# Mutating a minibinder against a C2 domain-containing protein

The target is a C2 domain-containing protein from Obtectomera, possibly just one domain of it.

Target sequence: MWAAVPSAGACDAVADEQEVPLGPGQMPPRNAHLPPLHAEINISIIMIKGQLELEVSHARRVYGVNGEVPDSYVKCYLRDGDKWLHKRKTRVIRRTTEPHFKQTLKYQANEALGRILVVMLWQRCGGFEHNLALGGAEICLDKLTLPQRTYGWYPLFPASSLAKDESPD

Starting binder sequence: NKAKLLEFFLTHFGDDERVSVPEYRKFAGEAVEKGLITQSEADAALDDYLANASESDDYFAIFMEWLNQ

This is the structural model for those sequences.
Amino acid sequence: MWAAVPSAGACDAVADEQEVPLGPGQMPPRNAHLPPLHAEINISIIMIKGQLELEVSHARRVYGVNGEVPDSYVKCYLRDGDKWLHKRKTRVIRRTTEPHFKQTLKYQANEALGRILVVMLWQRCGGFEHNLALGGAEICLDKLTLPQRTYGWYPLFPASSLAKDESPD
Amino acid sequence: NKAKLLEFFLTHFGDDERVSVPEYRKFAGEAVEKGLITQSEADAALDDYLANASESDDYFAIFMEWLNQ
């Protein structure tokens, strides 16, 4: 897309890549030139008893890099500036384009507040092959209404969108 | 180009928690060959990796911090 915002509310991917509905608190990707993927992840976030509880429920439209039906898992971090901290992972869900992880990942409040929650979807590959990043989403926890529960679908962006855009404007 | 370098990193290492020094040198050499980084940048990245590798078991996190500085 063109650097200027061509119109508010434009939803056409050709005209404005920013019109894909983002989940609650979701940040636009660090590389704004990359379009979103069709895959989405369903997440619930609440602060309760001094802990941030991240329920990774399920994802949809999940395909492997060659279009196959993948084994997949979710990996989460807290990001403080450019530091990626406190890795958490779900178990692998096998051979489905709609994996149901149904796992709650937890962080202490003092670890989470003021930071960015990064959620990545990965393909588990077998044998001698490296696992492959399928996409990611970044959620600014300060933009949520914690301690109240936030619930929603988060469109994923290519993993390369986590790299900062170096094209100055 | 940081996005292309990140794509290249993920292709080489995926979600590997540890990367050996020889593996990193091979990756860095190929990245320089492809024009994704300079030799000077590759040398600096190796120094950063060596400084952090003994305390971290997550090379992706180390790489991301370096990449986005």

Every structure and binding effect described here is a computational prediction, not a measurement.

## Trial 1: E7→D

Against the parent sequence, the best design so far, E7→D is a tie in predicted binding. In binder helix 1, E7 hydrogen-bonds to target S160 and rests against it, while the shorter aspartate only grazes it. That hydrogen bond appears dispensable. The parent sequence keeps E7.

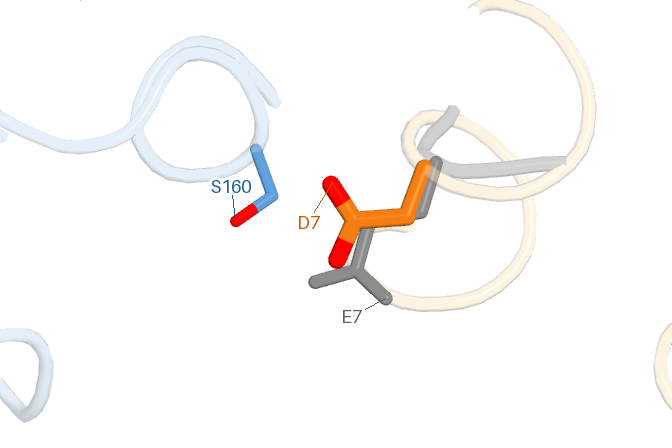
E7→D beside target S160, with the old side chain in gray, the new one in orange and the target in blue. Dashes in these pictures mark polar contacts in a single prediction; the discussion ignores those that don't recur across predictions.

## Trial 2: F13→T

F13→T sharply weakens predicted binding and is dropped. F13, in helix 1, only brushes target H130, yet with threonine the binder has no reliable placement on the target. So slight a contact does not explain the loss; the ring may instead support the binder's own fold.

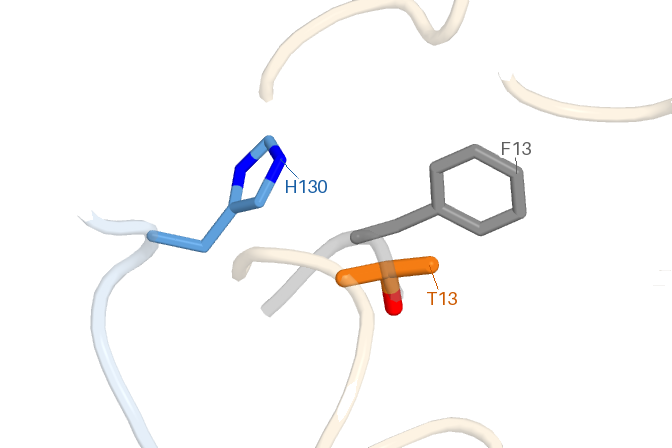
F13→T near target H130.

## Trial 3: Q69→H

Modelling Q69→H suggests essentially unchanged binding. At the binder's C terminus, glutamine and histidine both make only glancing contact with target D82, so neither seems to contribute much. Q69 stays.

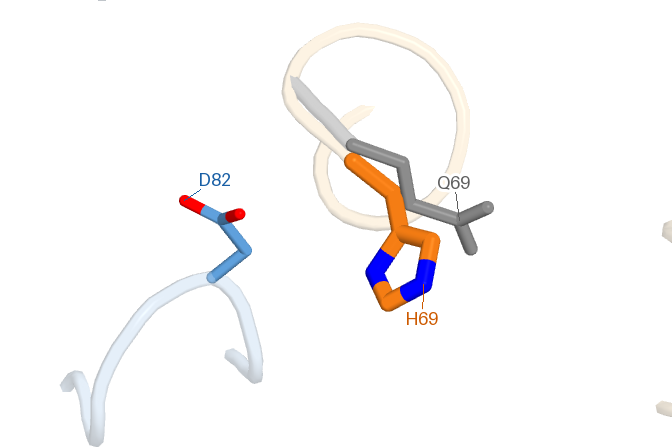
Q69→H with target D82.

## Trial 4: D57→G

D57→G comes out about level with the parent sequence in predicted binding. Neither residue at this loop position holds a contact with the target, which suggests that the carboxylate is not needed. The mutation is not carried forward.

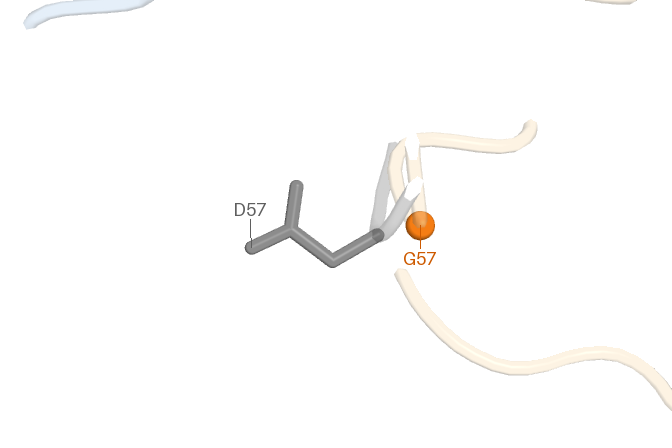
D57→G, with no target residue close enough to draw.

## Trial 5: F13→I

F13→I weakens predicted binding. The light touch on target H130 becomes a backbone hydrogen bond. Binder L10 and F60 gain packing on target A133 and W122, respectively, and binder D15 bonds backbone to backbone with target N131. These gains do not explain the decline. Isoleucine fares better than threonine, so the position may favor hydrophobic bulk, although both are β-branched and awkward in a helix. F13 stays.

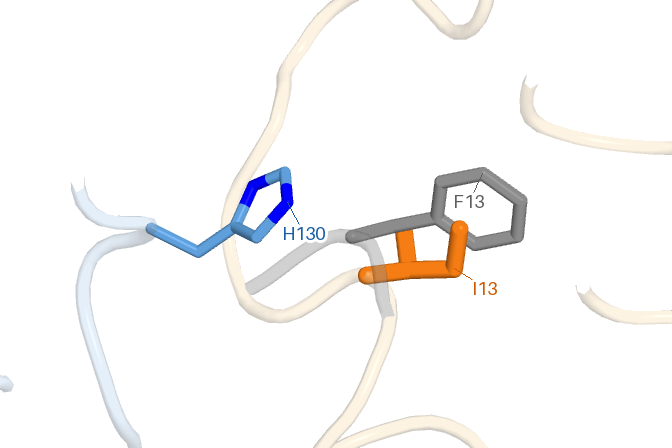
F13→I beside target H130.

## Trial 6: D58→Q

Modelling D58→Q suggests much poorer binding. Binder loop residue D58 lies against target Y77, hydrogen-bonds to it and forms a salt bridge with target K87. Glutamine, longer and neutral, yields no convincing complex. Aspartate's length, its charge or both may matter, and it is retained.

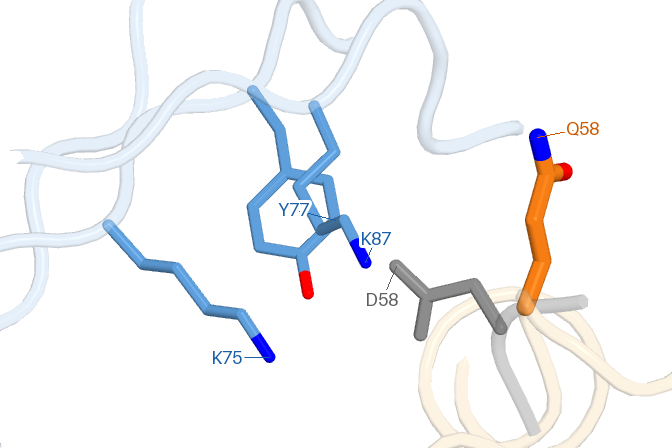
D58→Q among target K75, Y77 and K87.

## Trial 7: H12→F

H12→F has the advantage over the parent sequence in predicted binding. This helix 1 position keeps its backbone hydrogen bond to target H130. Binder F13 gains one to the same histidine, and binder L10 now packs against target W122. Phenylalanine adds no contact of its own, so it may help by settling the helix against the target. The variant becomes the parent sequence.

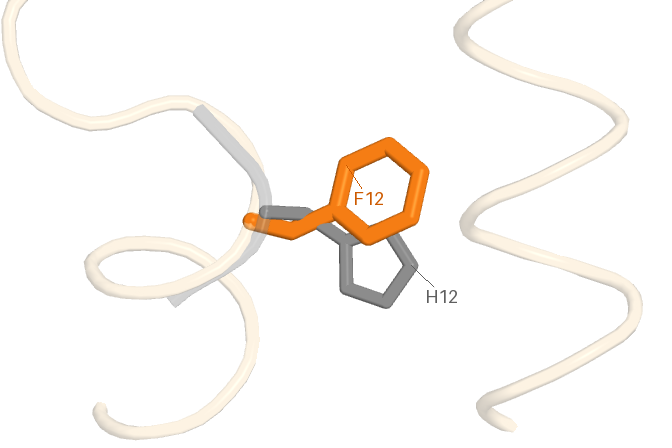
H12→F, with no target residue near enough to show.

## Trial 8: M64→L

M64→L greatly weakens predicted binding and is rejected. From helix 4, M64 nestles against target W84 and L162; with leucine, the bound arrangement is uncertain. Both side chains are hydrophobic, so the site probably depends on methionine's flexible, unbranched shape.

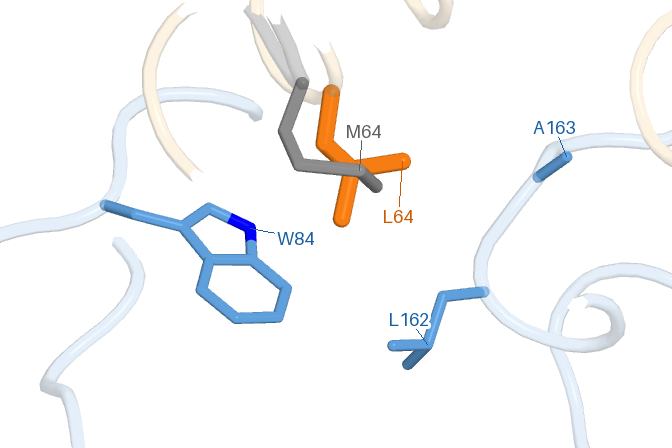
M64→L with target W84, L162 and A163.

## Trial 9: F60→A

The prediction for F60→A is far poorer binding. F60, also in helix 4, presses against target Y77, W84 and M120, and the alanine variant finds no dependable binding position. A methyl group presumably cannot cover this aromatic, largely nonpolar patch. F60 stays.

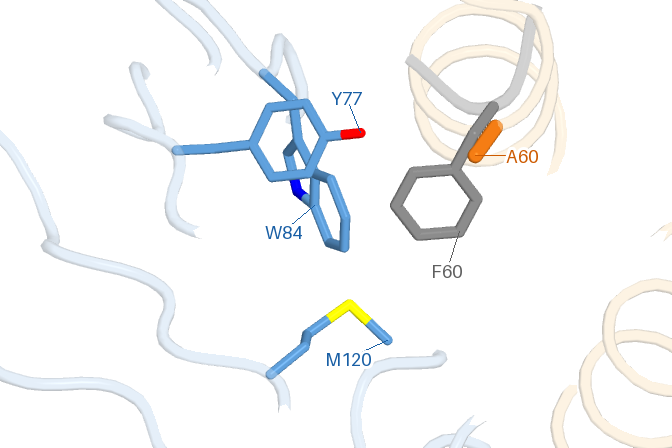
F60→A facing target Y77, W84 and M120.

## Trial 10: L50→I

Against the parent sequence, L50→I has a large advantage in predicted binding. Neither isomer at this helix 3 position makes lasting contact with the target, and binder E17 and D58 both lose their salt bridges to target K87. The contacts do not explain the gain, which might come from packing within the binder, but those bridges look dispensable. The parent sequence now carries F12 and I50.

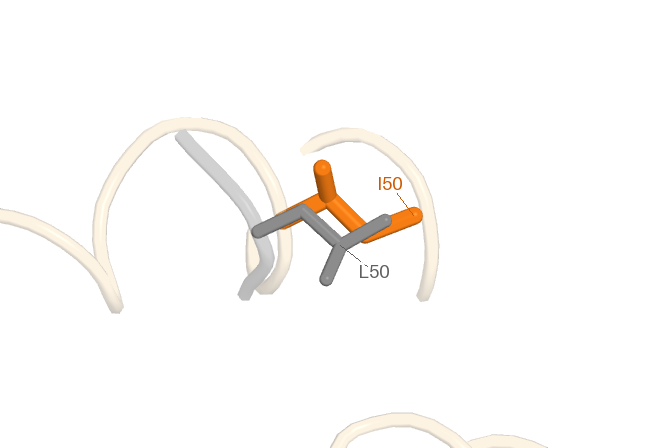
L50→I, with no target residue within drawing range.

## Trial 11: E65→T

E65→T weakens predicted binding. In helix 4, E65 leans on target D82 and forms a salt bridge with target K83. Threonine instead packs against K83 and hydrogen-bonds to the backbone of target W84, while binder L10 gains contact with target A133. These additions apparently do not make up for the charge pair, so E65 remains.

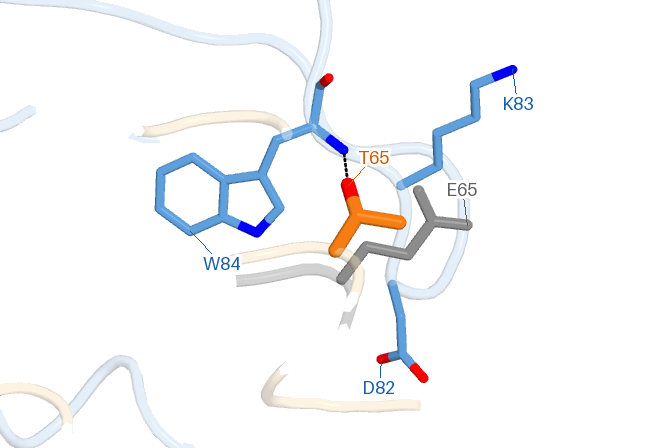
E65→T alongside target D82, K83 and W84.

## Trial 12: D16→P

Modelling D16→P suggests poorer binding. Binder loop residue D16 hydrogen-bonds to target H130, whereas proline holds no target contact. Binder L10 and E65 gain packing on target A133 and K83, respectively, but the lost bond or proline's restricted backbone probably costs more. D16 is kept.

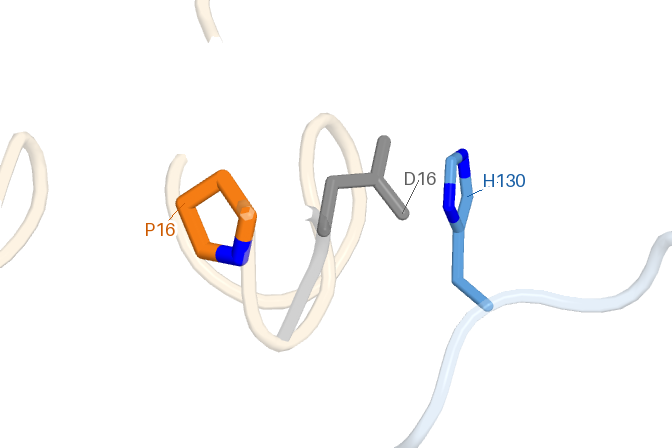
D16→P near target H130.

## Trial 13: L67→W

Between L67→W and the parent sequence, predicted binding heavily favors the parent. L67, in helix 4, sits against target A163, and tryptophan leaves the binder without a trustworthy placement. The indole is plausibly too bulky for this spot. The mutation is dropped.

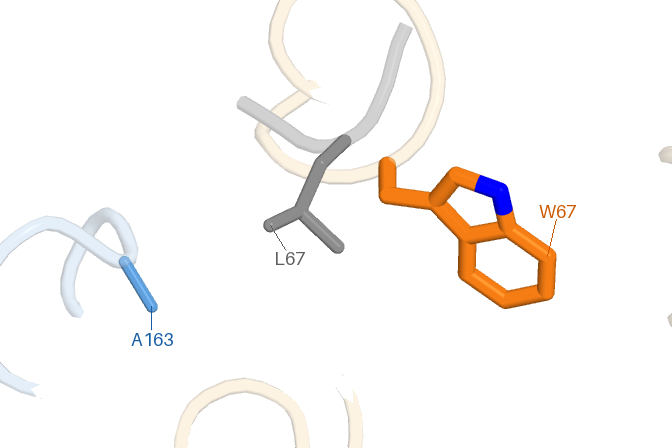
L67→W beside target A163.

## Trial 14: E7→D

E7→D, now alongside F12 and I50, has essentially no effect on predicted binding. In this background E7 already only skims target S160, as does aspartate. This agrees with the earlier sign that glutamate's reach matters little here. E7 stays.

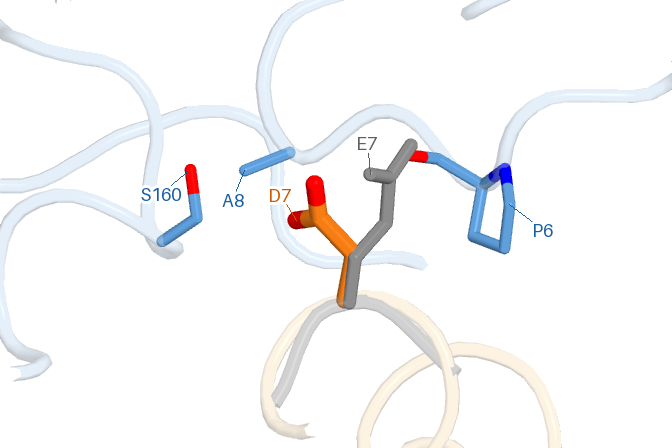
E7→D with target P6, A8 and S160.

## Trial 15: A53→I

Modelling A53→I suggests about the same binding. This helix 3 position has no persistent target contact with either residue, so the added bulk seems to have no partner there. Binder E65 gains packing on target K83 without evident benefit, and A53 is retained.

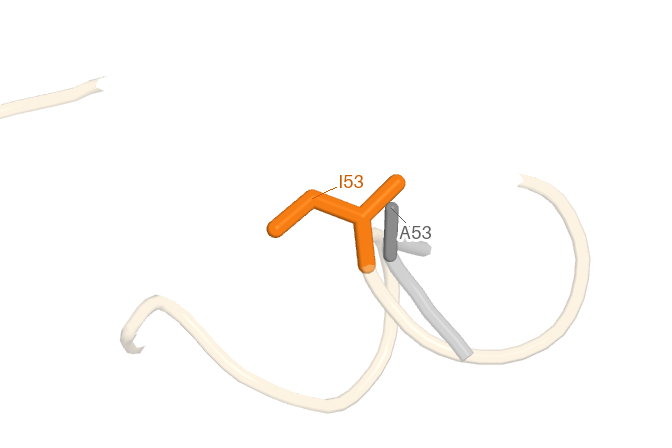
A53→I, with no target residue close enough to appear.

## Trial 16: K2→R

K2→R ties with the parent sequence in predicted binding. Early in helix 1, K2 lightly touches target A163, K164 and E166. Arginine packs against the latter two and makes a backbone hydrogen bond to E166. Contacts on this terminal loop of the target may be too mobile to add much. K2 stays.

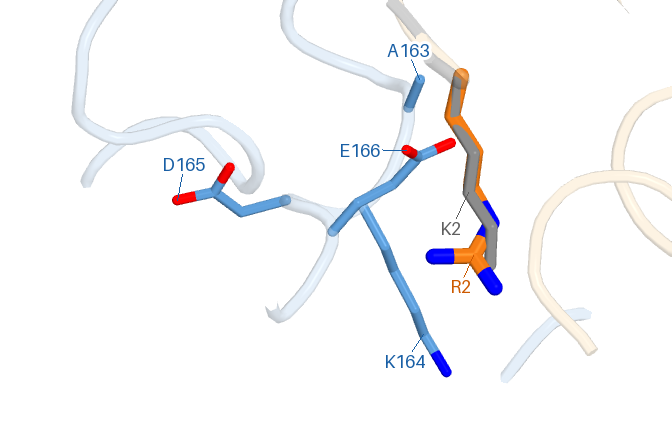
K2→R near target A163, K164, D165 and E166.

## Trial 17: T11→E

T11→E leaves predicted binding about the same and is not adopted. Both residues at this helix 1 position just graze target H130, so the new charge appears to find no firm partner. Binder E65 again picks up packing on target K83.

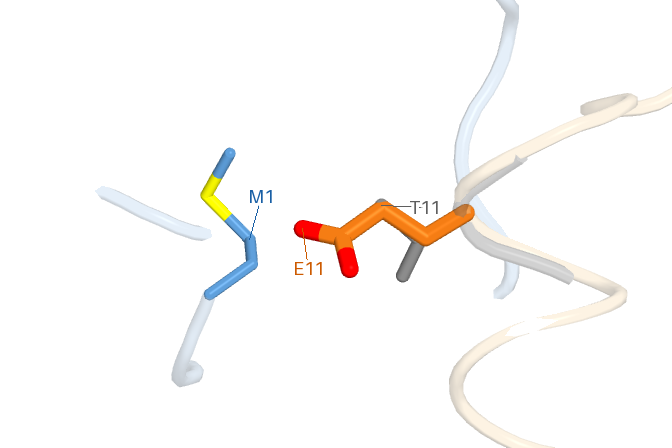
T11→E with target M1.

## Trial 18: L6→Q

The prediction for L6→Q is much poorer binding. L6 packs helix 1 against target S160, L162 and A163, and glutamine gives no well-defined complex. Burying a polar amide in place of leucine is likely to be costly here. L6 remains.

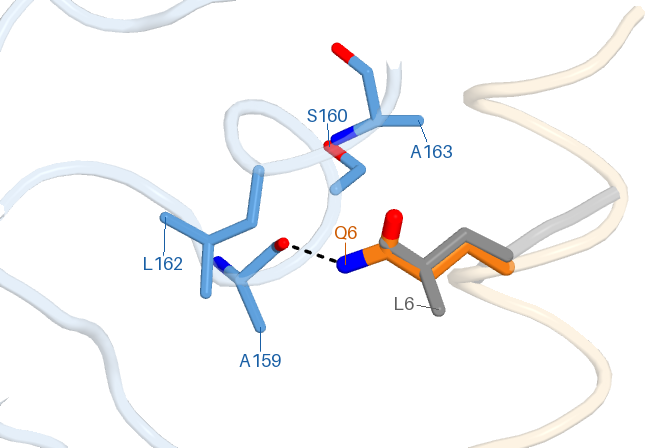
L6→Q among target A159, S160, L162 and A163.

## Trial 19: G14→L

G14→L falls far behind the parent sequence in predicted binding. Binder loop residue G14 brushes target W122, H130 and N131. Leucine packs against H130, but binder D16 loses its hydrogen bond to that histidine, binder D15 its salt bridge to target K89, and binder A61 its packing on target W84. The added side chain may distort the loop and shift the binder. G14 is kept.

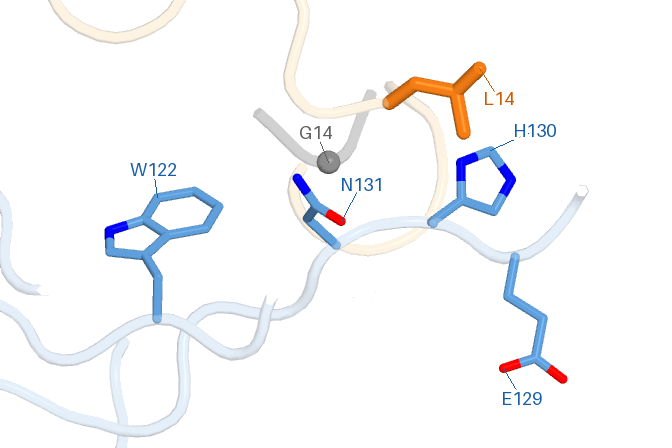
G14→L amid target W122, E129, H130 and N131.

## The resulting design

The best design carries H12→F and L50→I. It has a confidently modelled interface and is predicted to bind far better than the starting design.

Final binder sequence: NKAKLLEFFLTFFGDDERVSVPEYRKFAGEAVEKGLITQSEADAALDDYIANASESDDYFAIFMEWLNQ

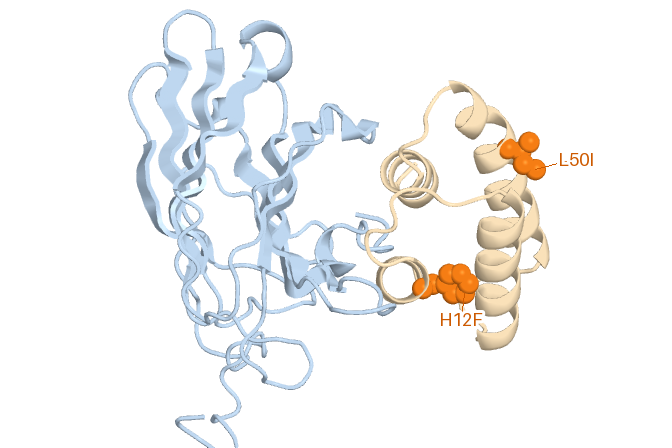
The whole final complex, with the target in pale blue, the binder in pale orange and the side chains from H12→F and L50→I as orange spheres.

## What this target wants from a binder

The predictions favor closely fitted hydrophobic side chains: binder F60 on target Y77, W84 and M120; binder M64 on target W84 and L162; binder L6 on target S160, L162 and A163; and binder L67 on target A163. Shrinking F60, branching M64, making L6 polar and enlarging L67 are all strongly disfavored.

Acidic residues supply the polar side. Binder D58 bonds to target Y77, binder D16 to target H130 and binder E65 to target K83, and the replacement tried at each lowers predicted binding. Binder D15 engages target Y73, K75, K89 and W122, though no trial tests it.

The predictions also favor phenylalanine at binder positions 12 and 13, glycine at 14 and isoleucine at 50, probably for shaping the binder, while positions 2, 7, 11, 53, 57 and 69 tolerate the mutations tried. Added contacts alone are a poor guide: several variants gain them and still lose predicted binding.